# Shaping a minibinder against RuvC

The target was the crossover junction endodeoxyribonuclease RuvC from Deinococcus radiodurans.

Target sequence: MRVLGIDPGLANLGLGLVEGDVRRAKHLYHVCLTTESAWLMPRRLQYLHEELTRLLTEYRPDAVAIEDQILRRQADVAFKVGQAFGVVQLACAQAGVPIHAYGPMQVKKSLVGTGRADKEQVIYMVKASLGIRELFNNHAADALALALTHLAHAPMQERSERLAAAGRAARTGDAPLRR

Starting binder: GVVADFLNAQERARRRIRRGEASDEEIDRYDRGRVQFNQATYQFGMLMEQVQQMYKQGQSAASVQAAARLAQELFEEDVEVIKKQ

Folding the sequences together gives this model.
């Protein structure tokens, strides 16, 4: 499974691409897209959209992972971040790529084993998981962390249904009438 | 079992690292194994929450046990793959 993590922001948009599953994840790419405050807003958004579209077309990820906290931000900060998020949603819809949101506690638990992990611990575990020796851009690191978190969640719907099916099959005298 | 074997190997590696006896490759492998095991444990925990809900909902002992066995088998399968990396 190939996952593109996105840390959306207007001035800095982090991107991290991984492939595999929880048992073996492989780093493919990371970058932080930047826009200049001197540019008019439509030009900044156009640039982000063009670069996202190019990356989605080139790498063809199966899913995009973003931080859920974006949907809960306060109005003033949320407006600018919301515009970058809008670009992300549009690019993904045009490419036919589903988007999944994860909270910071989910990311910390999945990578470090505790929701109380600090930023340095998360970055360390991202580097360790992917075999990256240097990862200085925090936005790209956050994007890779989101992508790794989605690799942990992606199989869960199928696995959950397998548990339910195993329970139904084991039931004696209480067989479901859904057939 | 496979989980105990993995954890014992990880503890041996941790001791070598603390003593300064591990190569960069051994350190990288140890740290990668920690992340992979944390993620497998995270998945297992979510499946076991589902098993607990089946029990609370009054599903049969046979149904609960079958779901728990499969959750354990999936976890051990993940750890076996992690161990072989």
């Amino acid at each position: 499974m190939r996952v593109l993590g996105i840390d959306p922001g207007l001035a800095n948009l982090g991107l991290g691409l991984v492939e595999g599953d929880v048992r073996r994840a492989k780093h493919l790419y990371h970058v932080c897209l930047t826009t200049e405050s001197a540019w008019l807003m439509p030009r900044r958004l156009q640039y982000l959209h063009e670069e996202l579209t190019r990356l989605l077309t080139e790498y063809r990820p199966d899913a995009v992972a973003i931080e859920d906290q974006i949907l809960r931000r306060q109005a003033d900060v949320a407006f600018k971040v919301g515009q970058a998020f809008g670009v992300v949603q549009l690019a993904c819809a045009q490419a036919g790529v589903p988007i999944h949101a994860y909270g910071p506690m989910q990311v910390k638990k999945s990578l470090v084993g505790t929701g109380r992990a600090d930023k340095e611990q998360v970055i360390y575990m991202v580097k360790a998981s992917l075999g990256i020796r240097e990862l200085f851009n925090n936005h790209a690191a956050d994007a890779l962390a989101l992508a790794l978190t989605h690799l942990a969640h992606a199989p869960m719907q199928e696995r959950s249904e397998r548990l339910a099916a195993a329970g139904r099959a084991a039931r004696t005298g209480d067989a479901p009438l859904r057939r | 079992g496979v989980v105990a074997d993995f954890l014992n190997a990880q503890e041996r590696a941790r001791r070598r690292i603390r003593r300064g006896e591990a190569s960069d490759e051994e350190i990288d492998r140890y740290d990668r194994g920690r992340v992979q095991f944390n993620q497998a444990t995270y998945q297992f925990g979510m499946l076991m929450e589902q098993v607990q809900q089946m029990y609370k909902q009054g599903q049969s002992a046979a149904s609960v046990q079958a779901a728990a066995r499969l959750a354990q088998e999936l976890f051990e399968e993940d750890v076996e793959v992690i161990k072989k990396q």

All structures and binding effects described here were predicted by a model, not measured in experiments.

## The binder's second and third helices

We began with Y42→I/S63→Y/A71→W. Binder Y42 lay against target K109, S110 and H153, hydrogen-bonding to the histidine. Binder S63 bonded to the target's G167 backbone, and A71 grazed target L163.

The modelled interaction got slightly weaker. Both new aromatic rings found the target's L163 helix, but I42 kept only target S110, so losing the tyrosine may have outweighed their packing.

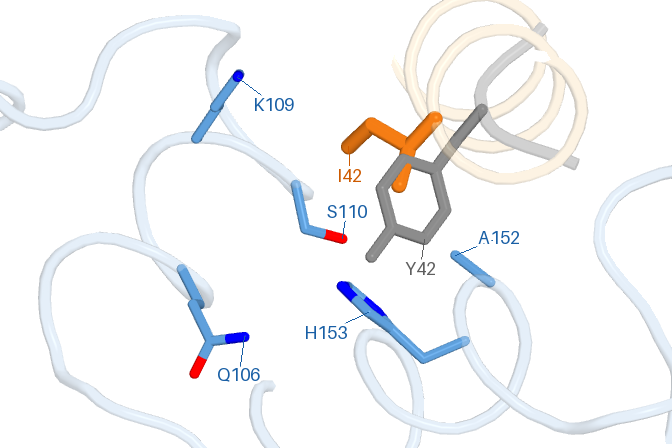
Y42→I beside target K109, S110 and H153, with the old side chain gray, the new one orange and target residues blue. Throughout, dashed lines are the polar contacts of just the one model drawn; the text counts only contacts that most of the models share.

Next came D31→A/R69→E. Binder D31 hydrogen-bonded to target Y124, while R69 had no regular partner. The modelled interaction hardly changed. Alanine still touched Y124 and the glutamate stayed free, suggesting that the hydrogen bond was dispensable.

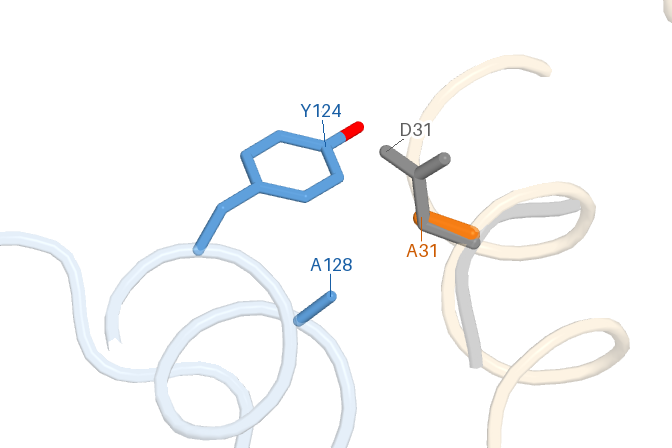
D31→A near target Y124 and A128.

D31→F/A71→M/D78→N revisited two positions and also replaced binder D78, which rested on target R23 and formed a salt bridge with target R159. This made the modelled interaction far weaker. The phenylalanine met target Y124 and M125, but neither M71 nor N78 held a contact. The lost charge pair was a plausible cause, though it was not tested alone.

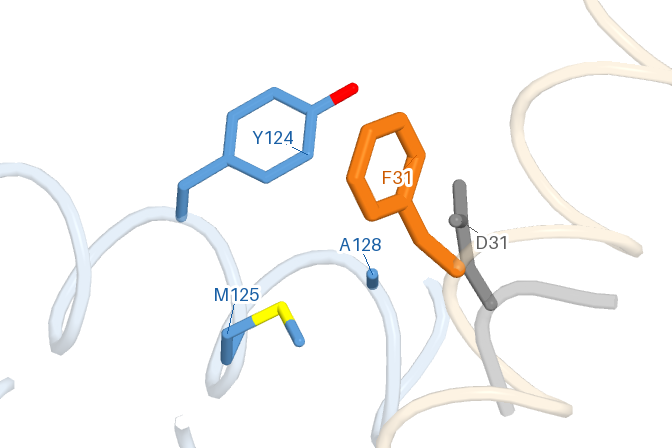
D31→F with target Y124, M125 and A128.

In M46→T/L74→Y/V81→Y, the original methionine spanned target H153 and M156, the leucine met target R159, and the valine met target R23. The modelled interaction weakened. Both tyrosines retained those arginine partners, but threonine no longer reached H153. Its shortness, or the bulk of the rings, may have spoiled the fit.

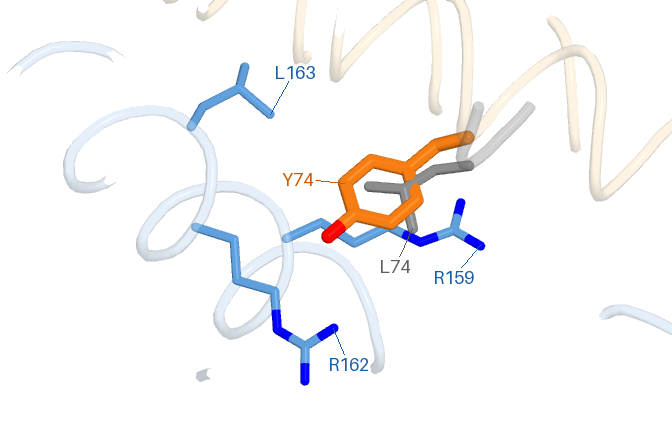
L74→Y alongside target R159, R162 and L163.

## Around target A128, S129 and R23

Still on the starting sequence, we came to D31→Q/R34→Q/V35→A. Beside the bond from binder D31 to target Y124, R34 skimmed target M125, and V35 sat against target M125 and S129.

The modelled interaction got stronger, and this mutant became the working design. Q31 preserved the hydrogen bond and added target A128, A35 settled against target A128 and S129, and Q34 remained marginal. A smaller residue at 35 may have let the helices nest more comfortably.

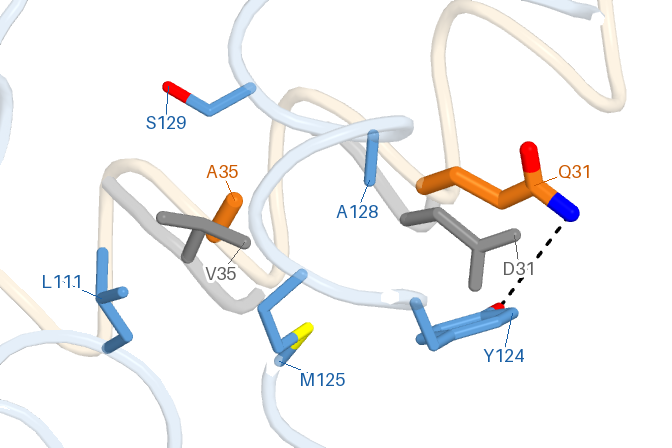
V35→A and D31→Q facing target Y124, M125, A128 and S129.

A35→H/Q36→W/V64→Y replaced that alanine, along with binder Q36, which bonded to the target's R23 backbone, and V64, which had no stable contact. A far weaker modelled interaction resulted. Histidine lost target A128, and tryptophan spread across target V22 to A25 without the backbone bond. Y64 stayed clear. Crowding at 35 and the missing bond were both possible causes.

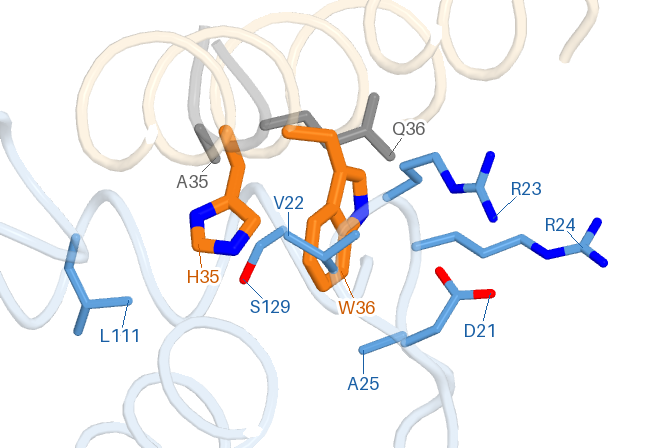
Q36→W and A35→H among target V22, R23, R24 and S129.

A4→I/I17→R/A35→V changed two first-helix residues with no settled target partners and put valine back where alanine met target A128 and S129. Here the modelled interaction got weaker. Binder R17 gained a hydrogen bond to target Y124, while V35 exchanged target A128 for M125. This fitted a preference for alanine at 35, although the accompanying mutations prevented a clean comparison.

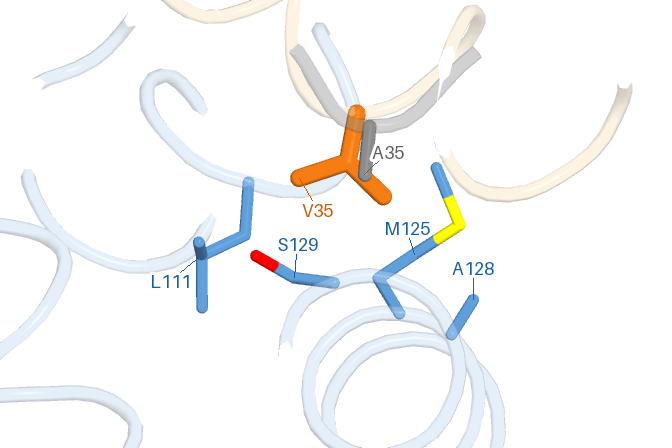
A35→V next to target M125, A128 and S129.

G58→Y/D78→E paired a binder loop glycine, free of lasting contacts, with the aspartate that now bridged target R23 and R159. The modelled interaction became far weaker, and the binder could not be placed reliably. Glutamate's extra length or the loss of a flexible glycine might have mattered, but no dependable contacts could settle it.

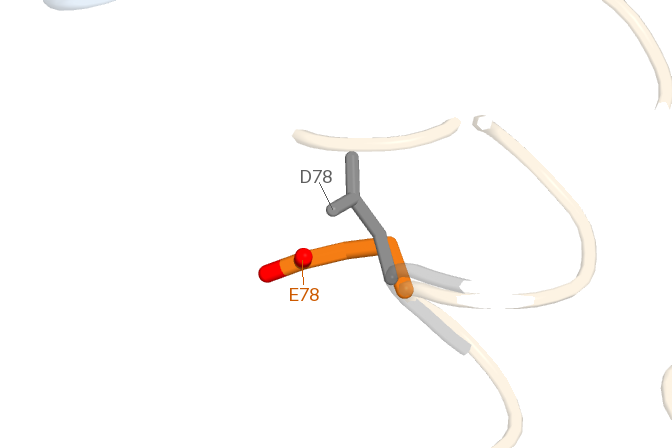
D78→E, with the old binder superimposed on the new pose and no target residue near enough to draw.

Before R32→I/Y55→Q/S60→R, binder R32 brushed target A128 and S129, Y55 had no consistent partner, and S60 just reached target R171. The mutations weakened the modelled interaction greatly. The binder shifted, with I32 against target M125 and A128 and binder A35 displaced from its usual partners. R60 also lay near target R171, so repulsion between positive charges may have compounded the disturbance.

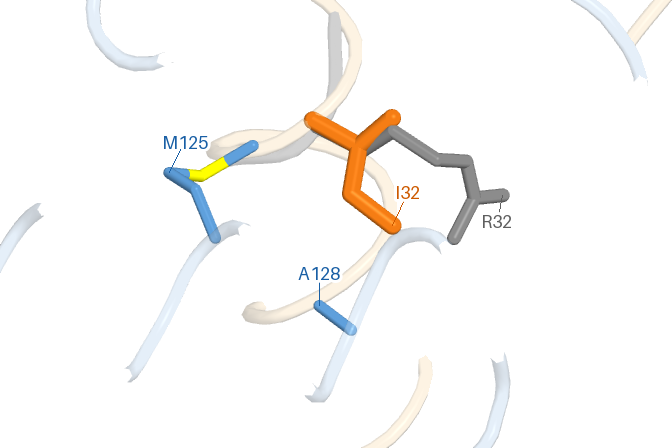
R32→I by target M125 and A128, with the old binder overlaid on the new pose.

## The target's L111 patch and L163 helix

We then turned to N38→Q/M54→Y/Q59→E. Binder N38 hydrogen-bonded to the target's L111 backbone, M54 grazed target G167, and Q59 lacked a steady partner. The modelled interaction stayed about level. Yet Q38 and Y54 bonded to the backbones of target K109 and A164, respectively, and E59 paired with target R171. Such polar contacts may only have repaid the cost of shedding water.

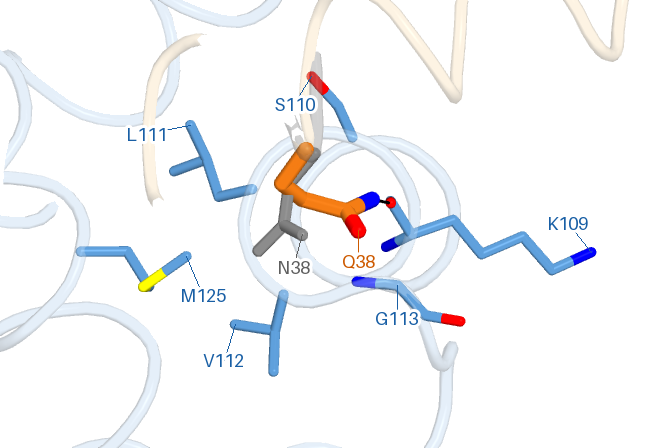
N38→Q amid target K109, L111, V112 and M125.

In Q50→V/Q59→K, that same loop position changed together with binder Q50, which hydrogen-bonded to target S160 and leaned on target L163. The modelled interaction grew slightly stronger, giving a new working design. Valine kept only L163, K59 found no partner, and binder Q43 regained a bond to target R159. A compact nonpolar group perhaps suited the leucine surface, though neither mutation was isolated.

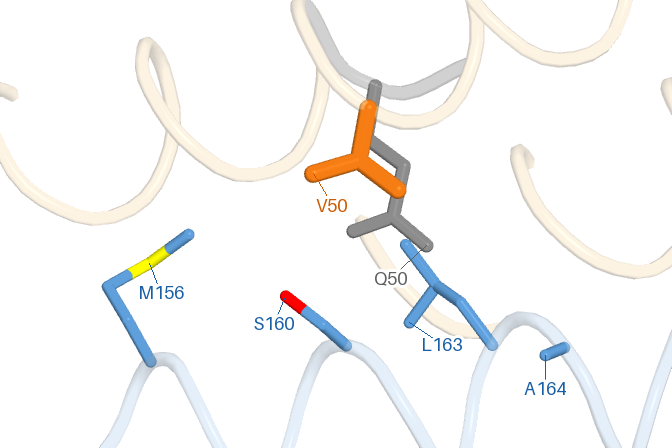
Q50→V opposite target S160 and L163.

The next mutant was D24→E/N38→V/Q39→M. Binder D24 had no persistent contact, N38 bonded to the target's L111 backbone, and Q39 touched target S110 and bonded to the target's L148 backbone.

There was little change in the modelled interaction. E24 formed a salt bridge with target R133, V38 covered target L111, V112 and M125, and M39 reached target V22 and L111. Hydrophobic packing seemed to roughly replace the lost hydrogen bonds.

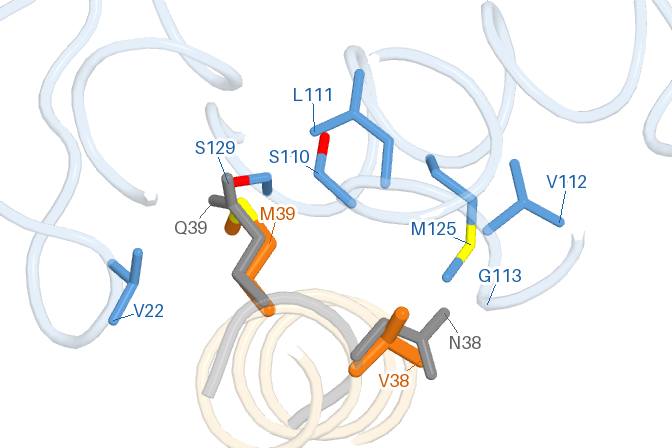
Q39→M and N38→V with target V22, L111, V112 and M125.

N38→V/Q39→M/A40→I replaced the same two backbone-bonding amides, this time with binder A40, which only skimmed target V22. This combination strengthened the modelled interaction and was carried forward as the working design.

V38 and M39 packed as in the previous mutant, while I40 lay against target R23, whose long side chain offers nonpolar surface beneath its charge. The comparison pointed toward isoleucine helping in this setting, but the two mutants also differed at binder position 24.

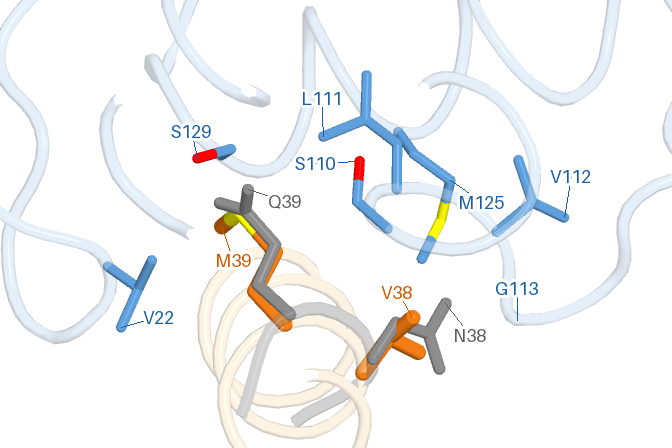
N38→V and Q39→M beside target V22, L111, V112 and M125.

## The middle of the binder's second helix

I40→V/Q43→M/L70→A shortened that isoleucine on target R23 and changed two other contacts. Binder Q43 touched target V22, A152 and M156 and bonded to the A152 backbone, while L70 rested on target R162 and L163.

The modelled interaction was essentially unchanged. V40 nearly lost contact, M43 met target V22, A152 and P155, and A70 retained L163. Fresh packing elsewhere, including binder M39 against target L148, may have compensated.

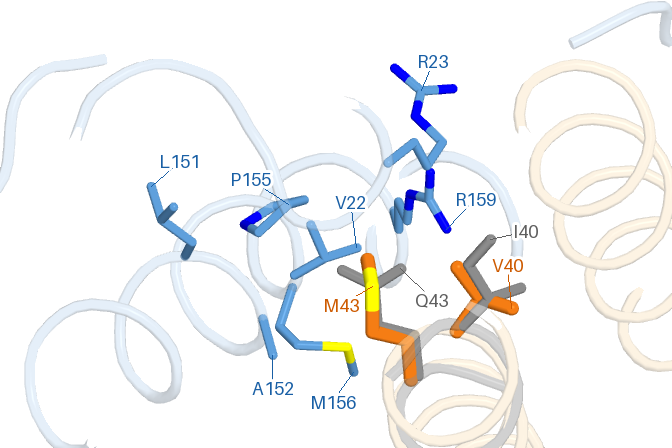
Q43→M and I40→V near target V22, R23, A152 and P155.

V38→Q/Q52→E exchanged the valine on target L111, V112 and M125, plus a binder glutamine with no regular contact. The modelled interaction held steady. Q38 kept those partners and bonded to the backbones of target K109 and S110, while E52 stayed unengaged. Position 38 apparently tolerated a polar group that preserved the packing and found hydrogen bonds.

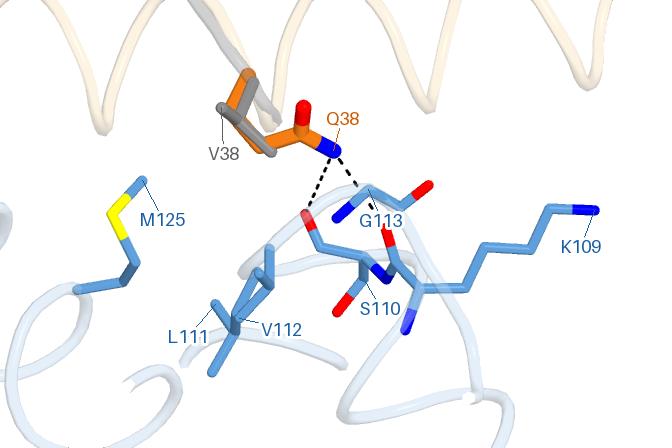
V38→Q among target K109, S110, L111, V112 and M125.

M39→R/M46→H/L70→D altered three nonpolar binder residues: M39 on target V22 and L111, M46 on target H153 and M156, and L70 on target R162 and L163. The modelled interaction got far weaker.

R39 still touched L111 and hydrogen-bonded to target S129 and the V22 backbone, but H46 lost H153 and D70 scarcely reached the target. Placing charges beside hydrophobic surfaces was probably costly, although the three effects could not be separated.

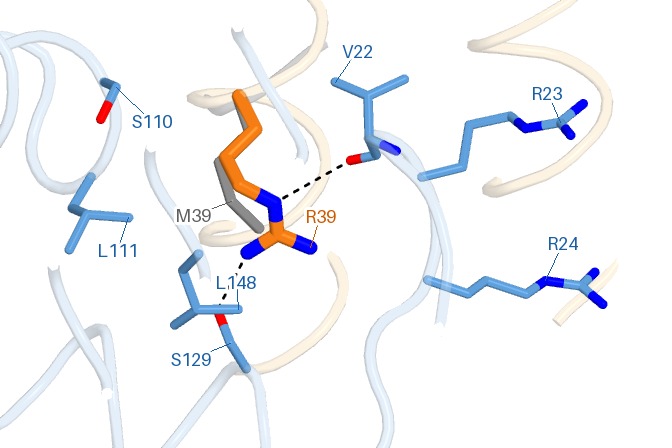
M39→R with target V22, L111 and S129.

## What the predictions favored

The best design overall came from the N38→V/Q39→M/A40→I mutant, which also carried D31→Q/R34→Q/V35→A and Q50→V/Q59→K. Its modelled interaction was far stronger than that of the starting binder, and its interface was predicted with confidence.

Final binder: GVVADFLNAQERARRRIRRGEASDEEIDRYQRGQAQFVMITYQFGMLMEVVQQMYKQGKSAASVQAAARLAQELFEEDVEVIKKQ

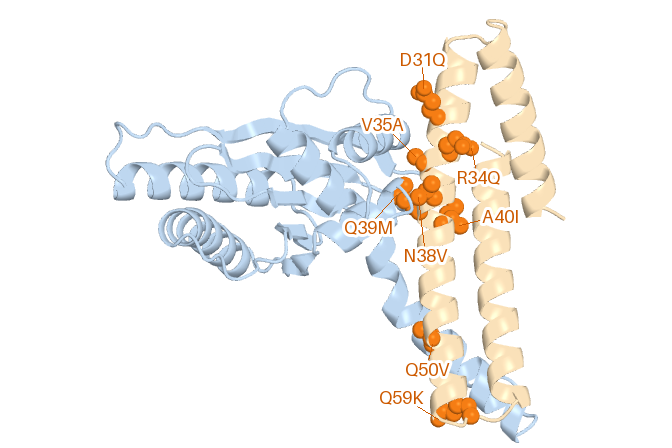
The whole final complex, with the target pale blue, the binder pale orange and side chains that differ from the start as orange spheres.

Because mutations always came in groups, the preferences at single positions remained inferences. The binder's second helix carried most of the interface. There the predictions favored a small alanine at 35 against target A128 and S129, followed by valine or glutamine at 38, methionine at 39 and a branched nonpolar residue at 40, covering the surface from target V112 and L111 to V22 and R23. They also favored keeping binder Q36 for its backbone bond, and Y42 and M46 around target H153.

Farther along, binder L47, V50, A67 and L70 gave target L163 nonpolar company, while the third helix's D78 paired with target R23 and R159. Binder positions 43 and 70 allowed some latitude, accepting methionine and alanine in the same mutant.

The predictions disfavored mutants that added bulk at binder positions 35 and 36, replaced D78, put charges at 39 and 70, or set an arginine beside target R171. Extra hydrogen bonds and salt bridges often brought no predicted gain. What the predictions favored was close nonpolar packing, with a few well-placed polar contacts left intact.